# Side-chain preferences of a minibinder against a bacterial TNase-like domain-containing protein

Target sequence: MNLNTTLKSLALTLSMSVVATAAQADFVGKVVRISDGDTITVLNNNNEQIRVRFNQIDAPEKSQAFGQKSRQNISFLHETIVYVQENSKDRYGRTLGTIFQMRTNQVPNLNIVNSVNYKQVKDGYAWAYREYLKDKIILSAESNARSQRLGLWADPNPVYPSQYRHNK

Starting binder sequence: DDPNIVSEDKLKELREEVRRKHEESGGKPTIPFKYRGLTAYASVFEGMSDEWVDAVIIAAILKARQAAQ

Here is the predicted structure of the unmutated complex.
Amino acid sequence: MNLNTTLKSLALTLSMSVVATAAQADFVGKVVRISDGDTITVLNNNNEQIRVRFNQIDAPEKSQAFGQKSRQNISFLHETIVYVQENSKDRYGRTLGTIFQMRTNQVPNLNIVNSVNYKQVKDGYAWAYREYLKDKIILSAESNARSQRLGLWADPNPVYPSQYRHNK
Amino acid sequence: DDPNIVSEDKLKELREEVRRKHEESGGKPTIPFKYRGLTAYASVFEGMSDEWVDAVIIAAILKARQAAQ
């Protein structure tokens, strides 16, 4: 019976670890730098600079076609206060997050459609990142942007950022 | 009656409470407060603007609601 007890203990430990990691990570901070259309730096309320990559999307590289326009589409974030929902960290310590604007007097609605991540795809300045996608509505936002030829979709042959990086 | 709106007067009251408690504690970074029967925790540091403290309070309310669900 030790095997069954060990398996139950392991499963409980894994469940608790996942919950604890997800629950402790959200923060509020000021955007101090916008690196490109899916990467910003936020000064948190412990006065630490946190680099945040936008979860579930992939924006053109800074030097890629539409890279500057993708960055400009979120330039309104600079010096504003944002809510960062941390989804995970990468192996370099960069936060993979979902970004919401903080508005005066208003508790943010954390539905993905209200995120800056979603805005980038809806406006045609990022792809849905299919490999790790959890919110299928982001795919619908991409499809709508494609059909309306918004942003990067005005180009009949846009290049995926991963392909652009490979061909540099 | 939008549950996501905190009245301007209430937000000012909470900001004043959080700042007072932070000062009285000798600068403890985490300050408890109550909103509509929930206990929330504001993480602040000395020198934060009013706008930033308000955002922290609003985020704390959000987190308290999530925990209470």
């Amino acid at each position: 019976m030790n095997l069954n007890t060990t398996l139950k203990s392991l499963a409980l430990t894994l469940s608790m670890s996942v919950v604890a990691t997800a629950a402790q990570a959200d923060f509020v901070g000021k955007v101090v730098r916008i690196s490109d259309g899916d990467t910003i730096t936020v000064l948190n309320n412990n006065n630490e600079q946190i680099r945040v990559r936008f979860n579930q999307i992939d924006a053109p590289e800074k030097s890629q076609a539409f890279g500057q326009k993708s960055r400009q589409n979120i330039s309104f974030l600079h010096e504003t206060i944002v809510y960062v929902q941390e989804n995970s960290k990468d192996r370099y310590g960069r936060t993979l997050g979902t970004i919401f604007q903080m508005r005066t007097n208003q508790v943010p609605n954390l539905n993905i459609v209200n995120s800056v991540n979603y805005k980038q795809v809806k406006d045609g300045y990022a792809w849905a990142y299919r490999e790790y996608l959890k919110d299928k509505i982001i795919l619908s936002a991409e499809s709508n942007a494609r059909s309306q030829r918004l942003g990067l979709w005005a180009d009949p042959n846009p290049v995926y950022p991963s392909q652009y990086r490979h061909n540099k | 009656d939008d549950p996501n709106i905190v009245s301007e007067d209430k937000l000012k009251e909470l900001r004043e409470e959080v700042r007072r408690k932070h000062e009285e504690s000798g600068g403890k970074p985490t300050i408890p407060f109550k909103y509509r029967g929930l206990t929330a925790y504001a993480s602040v540091f000395e020198g934060m603007s009013d706008e930033w403290v308000d955002a922290v309070i609003i985020a704390a309310i959000l987190k308290a609601r999530q925990a209470a669900q």

The target is a bacterial TNase-like domain-containing protein, and the 69-residue binder meets it across a group of strands and their neighbouring loops. Binder helix 2 lies over target G29, K30, I81 and Y83 and reaches the loop running from target M102 to L110. The binder's N-terminal loop forms backbone hydrogen bonds with target N105 and V107, while binder S43, F45 and M48 gather around target N45. All structures and binding effects described here are model predictions, and experiments might show otherwise. Each candidate is built on the template, meaning the best design so far, and compared with it.

## Helix 2 and the N-terminal segment

For the candidate with A to L at position 59, the predicted affinity declines. Binder A59, in helix 2, rests against target Y83. Leucine keeps that contact and extends to target F27 and V28, so it touches more of the target without benefit, perhaps because a small side chain lets the helix sit more comfortably.

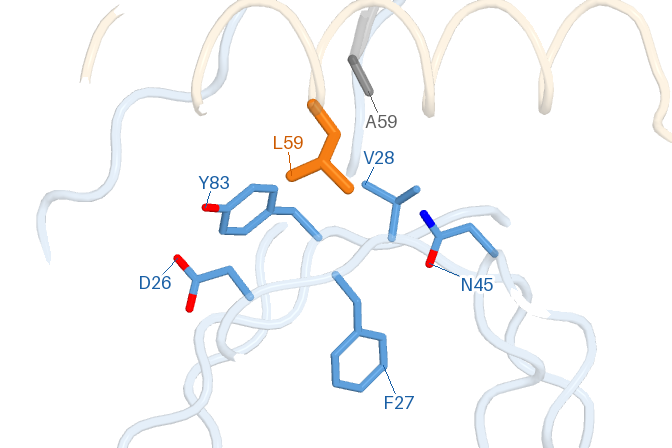
A to L at binder position 59, with the old side chain gray, the new one orange, and target residues including F27, V28 and Y83 blue. The close-ups each come from a single predicted structure, whose polar contacts are dashed; some don't hold up in repeat predictions, and the text doesn't count them.

After V to L at position 6, the binder is predicted to match the template in affinity. This loop residue hydrogen-bonds to target N105 through its backbone, which either side chain allows. Valine stays.

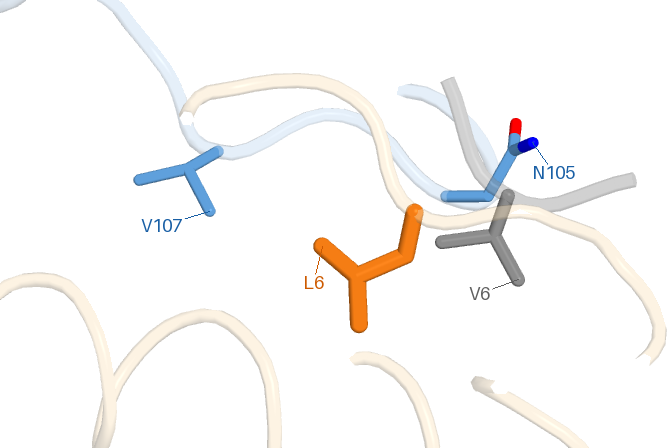
V to L at binder position 6, beside target N105 and V107.

Benchmarked against the template, the candidate with E to Y at position 51 ranks equally for predicted binding. Tyrosine preserves this helix 2 position's contact with target I81, reaches target T104 and hydrogen-bonds to the backbone of target M102. These additions bring no evident advantage, and the substitution is not kept.

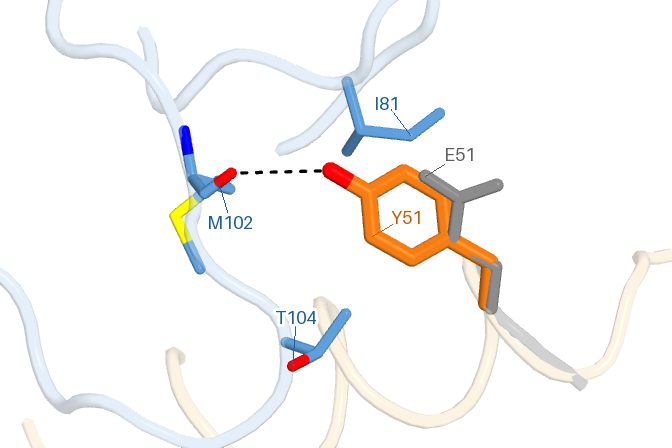
E to Y at binder position 51, with target I81, M102 and T104.

With A to Q at position 55, binding is expected to decrease relative to the template. Both residues lie against target I81 and M102. The partners being unchanged, a plausible inference is that a longer, polar side chain suits this nonpolar patch less well than a methyl group.

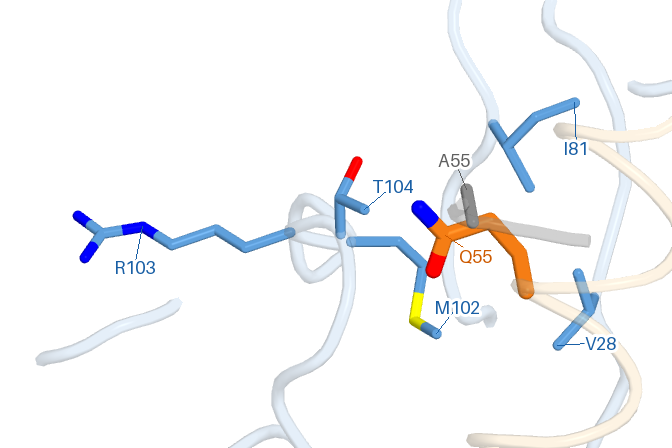
A to Q at binder position 55, with target V28, I81 and M102.

For L to R at position 11, the predicted affinity improves. Either residue touches target N105 from helix 1. Elsewhere, binder D54 and I58 gain contact with target T104, while I58 leaves target N105 and binder V6 loses a hydrogen bond to it. This rearrangement does not clearly explain the gain. The R11 candidate becomes the template.

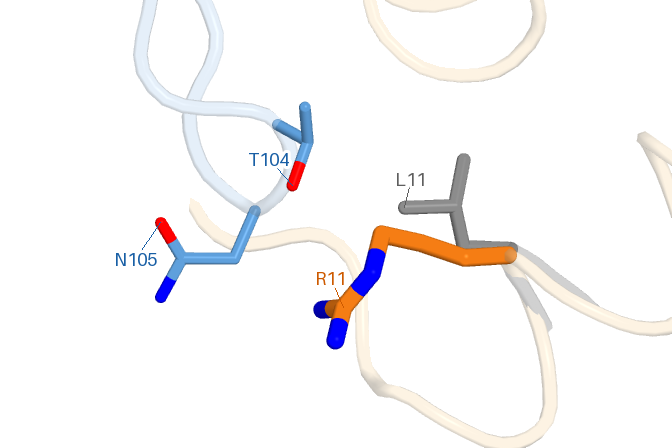
L to R at binder position 11, with the old binder laid onto the new pose near target T104 and N105.

## The edges of the interface

After F to R at position 45, the computed affinity is on a par with the template's. The loop phenylalanine lies against target N45 and N47, whereas arginine hydrogen-bonds to the backbone of target N45. A polar interaction may compensate for lost packing, some of it along helix 2. The template keeps F45.

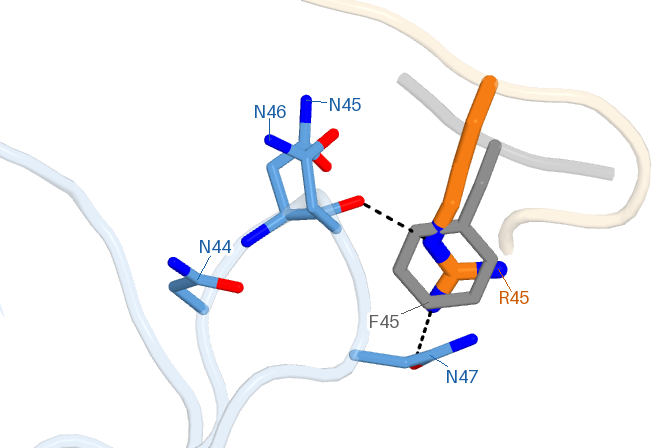
F to R at binder position 45, beside target N44, N45, N46 and N47.

Set against the template, the candidate combining T to Y at position 39, F to Y at position 45, K to Y at position 63 and A to W at position 67 ranks far lower for predicted binding. In the template, binder T39 and A67 have no persistent target contact, F45 meets target N45 and N47, and K63 only grazes target A23, D26 and Y83. The candidate cannot be placed reliably on the target, so no particular aromatic residue can be blamed.

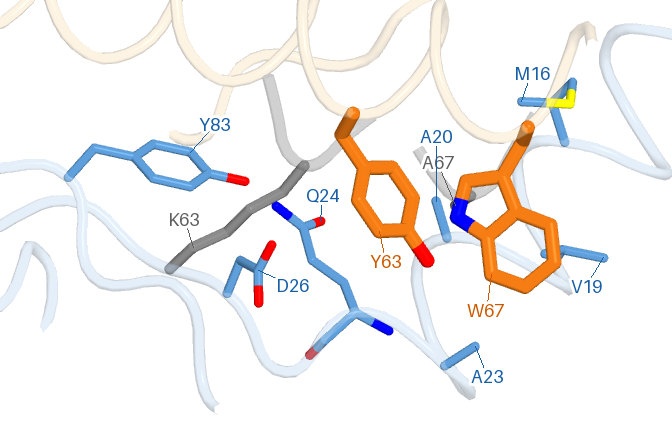
K to Y at binder position 63 and A to W at position 67, with target residues including A23, D26 and Y83.

Once V to L at position 6, E to D at position 51, D to P at position 54 and K to V at position 63 are combined, binding is expected to fall sharply. No dependable pose emerges. Proline replaces a helix 2 residue that touches target T104 and, lacking a backbone amide hydrogen, may disrupt the helix, although its effect is not isolated.

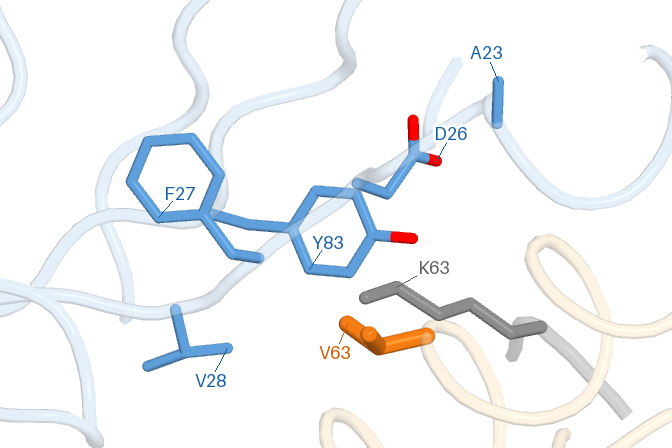
K to V at binder position 63, with target A23, D26 and Y83.

For E to L at position 8, the predicted affinity declines steeply. Neither residue makes lasting contact with the target from this helix 1 position, and the only new contact is between binder R11 and target T104. The contacts do not explain so large a loss.

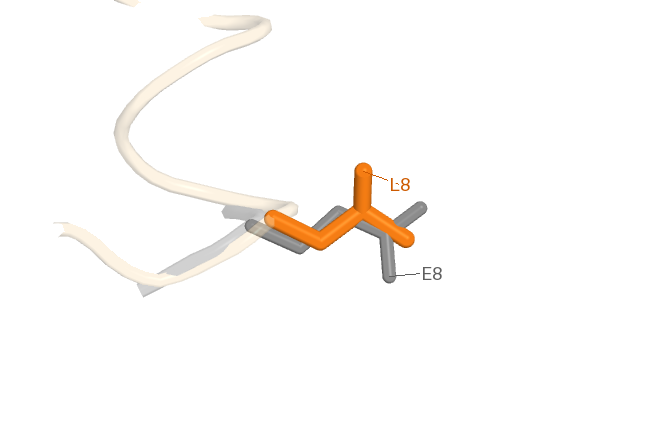
E to L at binder position 8, with no target residue close enough to be drawn.

## Along the target loop from M102 to L110

After N to D at position 4, I to S at position 5, R to L at position 11 and T to L at position 39, the binder shows a predicted loss in affinity. Binder D4 keeps the backbone hydrogen bond with target V107 but not the packing, and S5 only brushes target Q106, against which isoleucine rested. Position 39 remains out of contact. With L11 restored, binder D54 and I58 leave target T104. Looser contact along this loop may contribute.

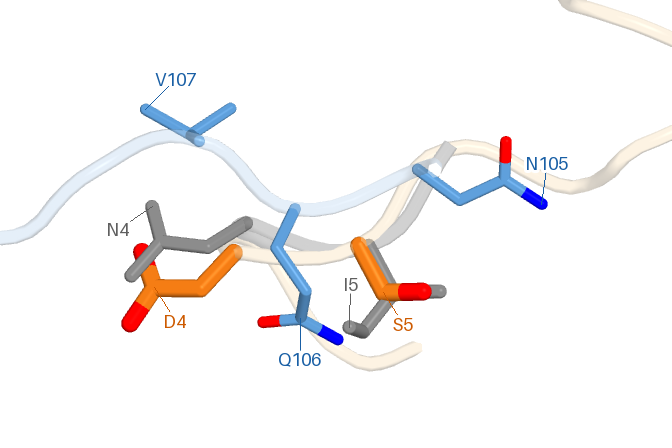
N to D at binder position 4 and I to S at position 5, with target N105, Q106 and V107.

Compared with the template, the candidate carrying N to G at position 4, S to T at position 43, I to N at position 58 and K to H at position 63 ranks lower for predicted binding. Binder G4 and T43 retain their backbone hydrogen bonds but lose packing. Where I58 lay against target M102, T104 and V107, asparagine leaves M102 and hydrogen-bonds to the backbone of target R103, T104 and Q106. Binder H63 adds a hydrogen bond to target Y83. The new bonds may not repay the cost of removing polar groups from water.

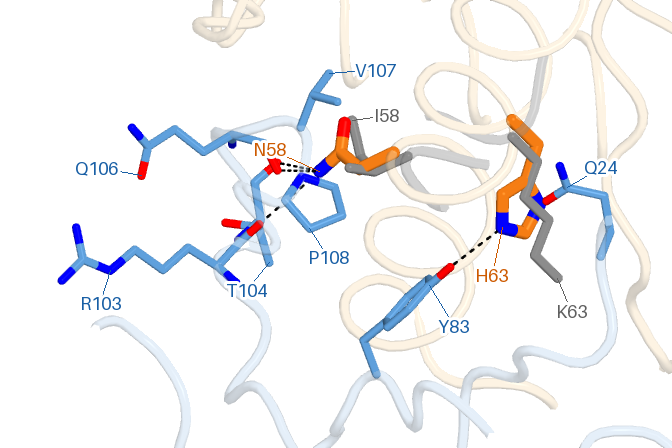
I to N at binder position 58 and K to H at position 63, with target Y83, R103, T104 and Q106.

With T to S at position 39, M to F at position 48, D to K at position 54 and Q to G at position 66, binding is expected to decrease greatly. Of the original residues, only D54 has a firm contact, with target T104, while M48 and Q66 skim target N45 and L110 respectively. Charge reversal or a flexible glycine could unsettle helix 2, but without a trustworthy pose the cause remains open.

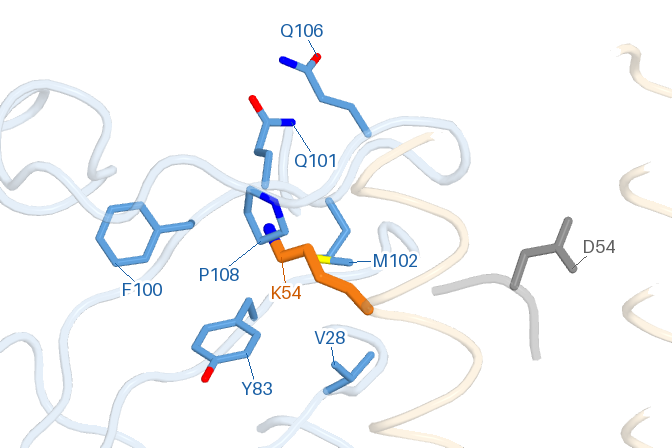
D to K at binder position 54, with the candidate laid onto the template's pose near target F100, Q101, M102 and Q106.

For the candidate with N to D at position 4, S to R at position 43, F to R at position 45 and L to K at position 62, the modelled affinity drops markedly. Binder D4 preserves the contacts with target V107, and both arginines form hydrogen bonds with target N45. Lysine stays against target V107, P108 and L110 but loses leucine's contact with target Y83. A charge in these nonpolar surroundings is a plausible liability, though it is not tested alone.

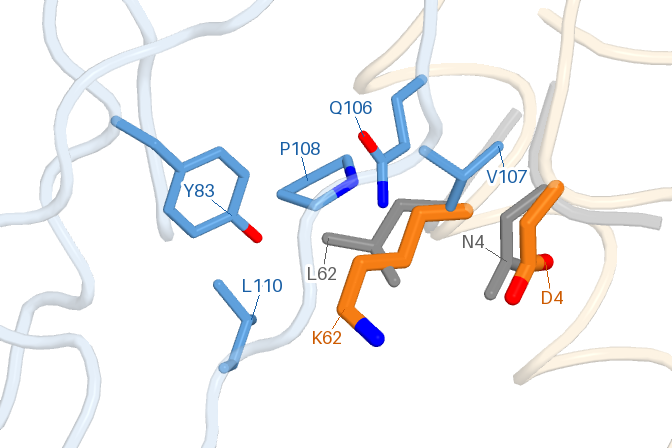
L to K at binder position 62 and N to D at position 4, with target Y83, V107, P108 and L110.

## The two ends of the helix 2 contact surface

After F to W at position 45, W to Y at position 52, A to L at position 64 and A to Y at position 67, the binder is predicted to lose affinity. Binder W52 covers target G29, K30, L43 and I81; tyrosine instead meets target V28, G29 and I81 and hydrogen-bonds to the backbone of target L43 and N44. Binder W45 lies against target L43, N46 and N47, and binder S43 loses its hydrogen bond to target N45. Positions 64 and 67 stay clear of the target, so the rearrangement around N45 may be responsible.

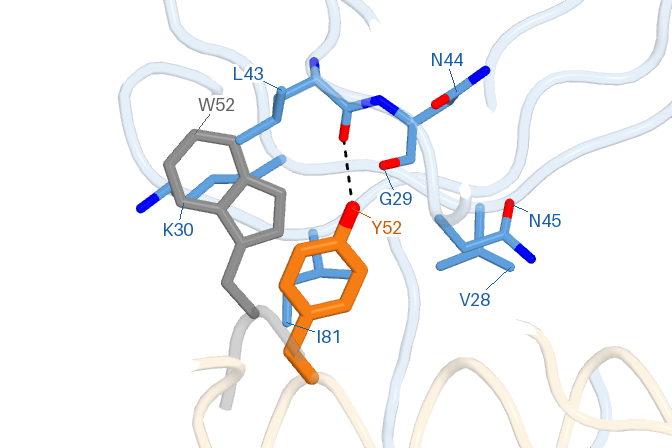
W to Y at binder position 52, with target V28, G29, L43, N44 and I81.

Benchmarked against the template, the candidate with E to L at position 8, R to Q at position 11, F to R at position 45 and W to M at position 52 ranks higher for predicted binding. Binder L8 now joins position 11 against target N105, and V6 regains its lost hydrogen bond there. Binder R45 touches target N45 and N46, while the flexible M52 keeps target G29 and I81 and trades K30 and L43 for N45. Alone, L8 is strongly unfavorable and R45 neutral, which suggests that the gain involves Q11, M52 or the combination. All four substitutions enter the template.

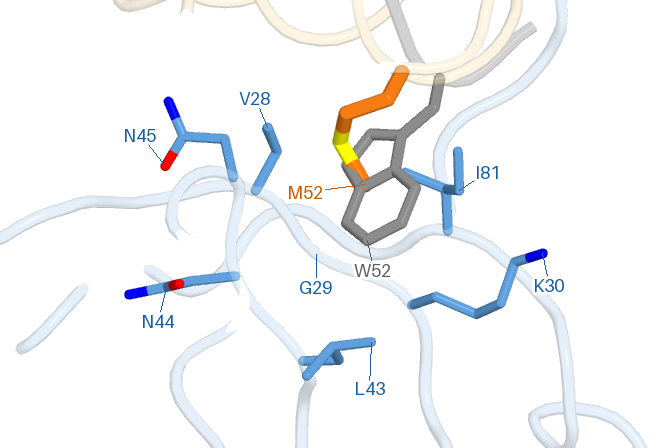
W to M at binder position 52, with target G29, K30, L43, N45 and I81.

Once N to D at position 4, Q to L at position 11, Y to E at position 41 and L to A at position 62 are introduced, binding is expected to increase relative to the new template. Binder D4 keeps only its backbone hydrogen bond with target V107, L11 still touches target N105, and E41 in strand 2 has no stable target partner. Leucine at position 62 reached target Y83, V107 and L110, whereas alanine sits against target P108 and L110. Binder I61 now meets target V107, and Q66 both touches target L110 and hydrogen-bonds to its backbone. The smaller residue may let the helix approach this loop, but its contribution is not isolated. All four substitutions are carried forward.

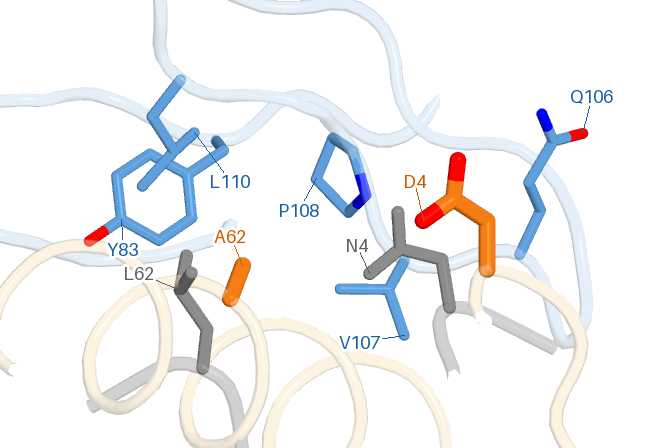
L to A at binder position 62 and N to D at position 4, with target Y83, V107, P108 and L110.

## The interface as a whole

This last candidate is the best overall, with predicted binding far better than that of the starting design.

Final binder sequence: DDPDIVSLDKLKELREEVRRKHEESGGKPTIPFKYRGLTAEASVREGMSDEMVDAVIIAAIAKARQAAQ

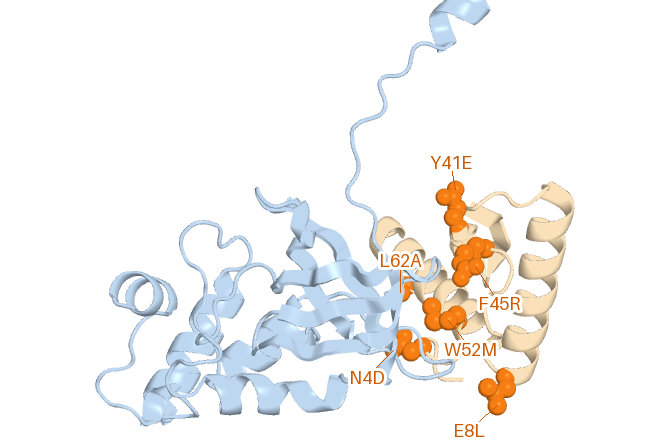
The final complex, with the target pale blue, the binder pale orange and side chains that differ from the start as orange spheres.

The predictions favor a binder whose positions 4 and 6 pair through the backbone with target V107 and N105, with I5 against target Q106 and L8 and L11 against target N105. The preferences at positions 8 and 11 appear to depend on the surrounding sequence. At the other edge, binder S43 keeps a backbone hydrogen bond to target N45, and position 45 accepts either phenylalanine or arginine.

Helix 2 carries most of the packing, and its favored face is nonpolar and modest in bulk: M52 and A55 against target I81, V56 against target V28, I58 and I61 against target V107, A59 against target Y83, and A62 against target P108 and L110. Binder Q66 adds a hydrogen bond at the end of this face. The predictions disfavor the larger residues tried at positions 55 and 59. Less certainly, since the evidence comes from combined substitutions, they disfavor a polar residue at 58, a charge at 62, and proline or glycine within the helix. Extra contacts or hydrogen bonds do not by themselves secure better predicted binding to this target.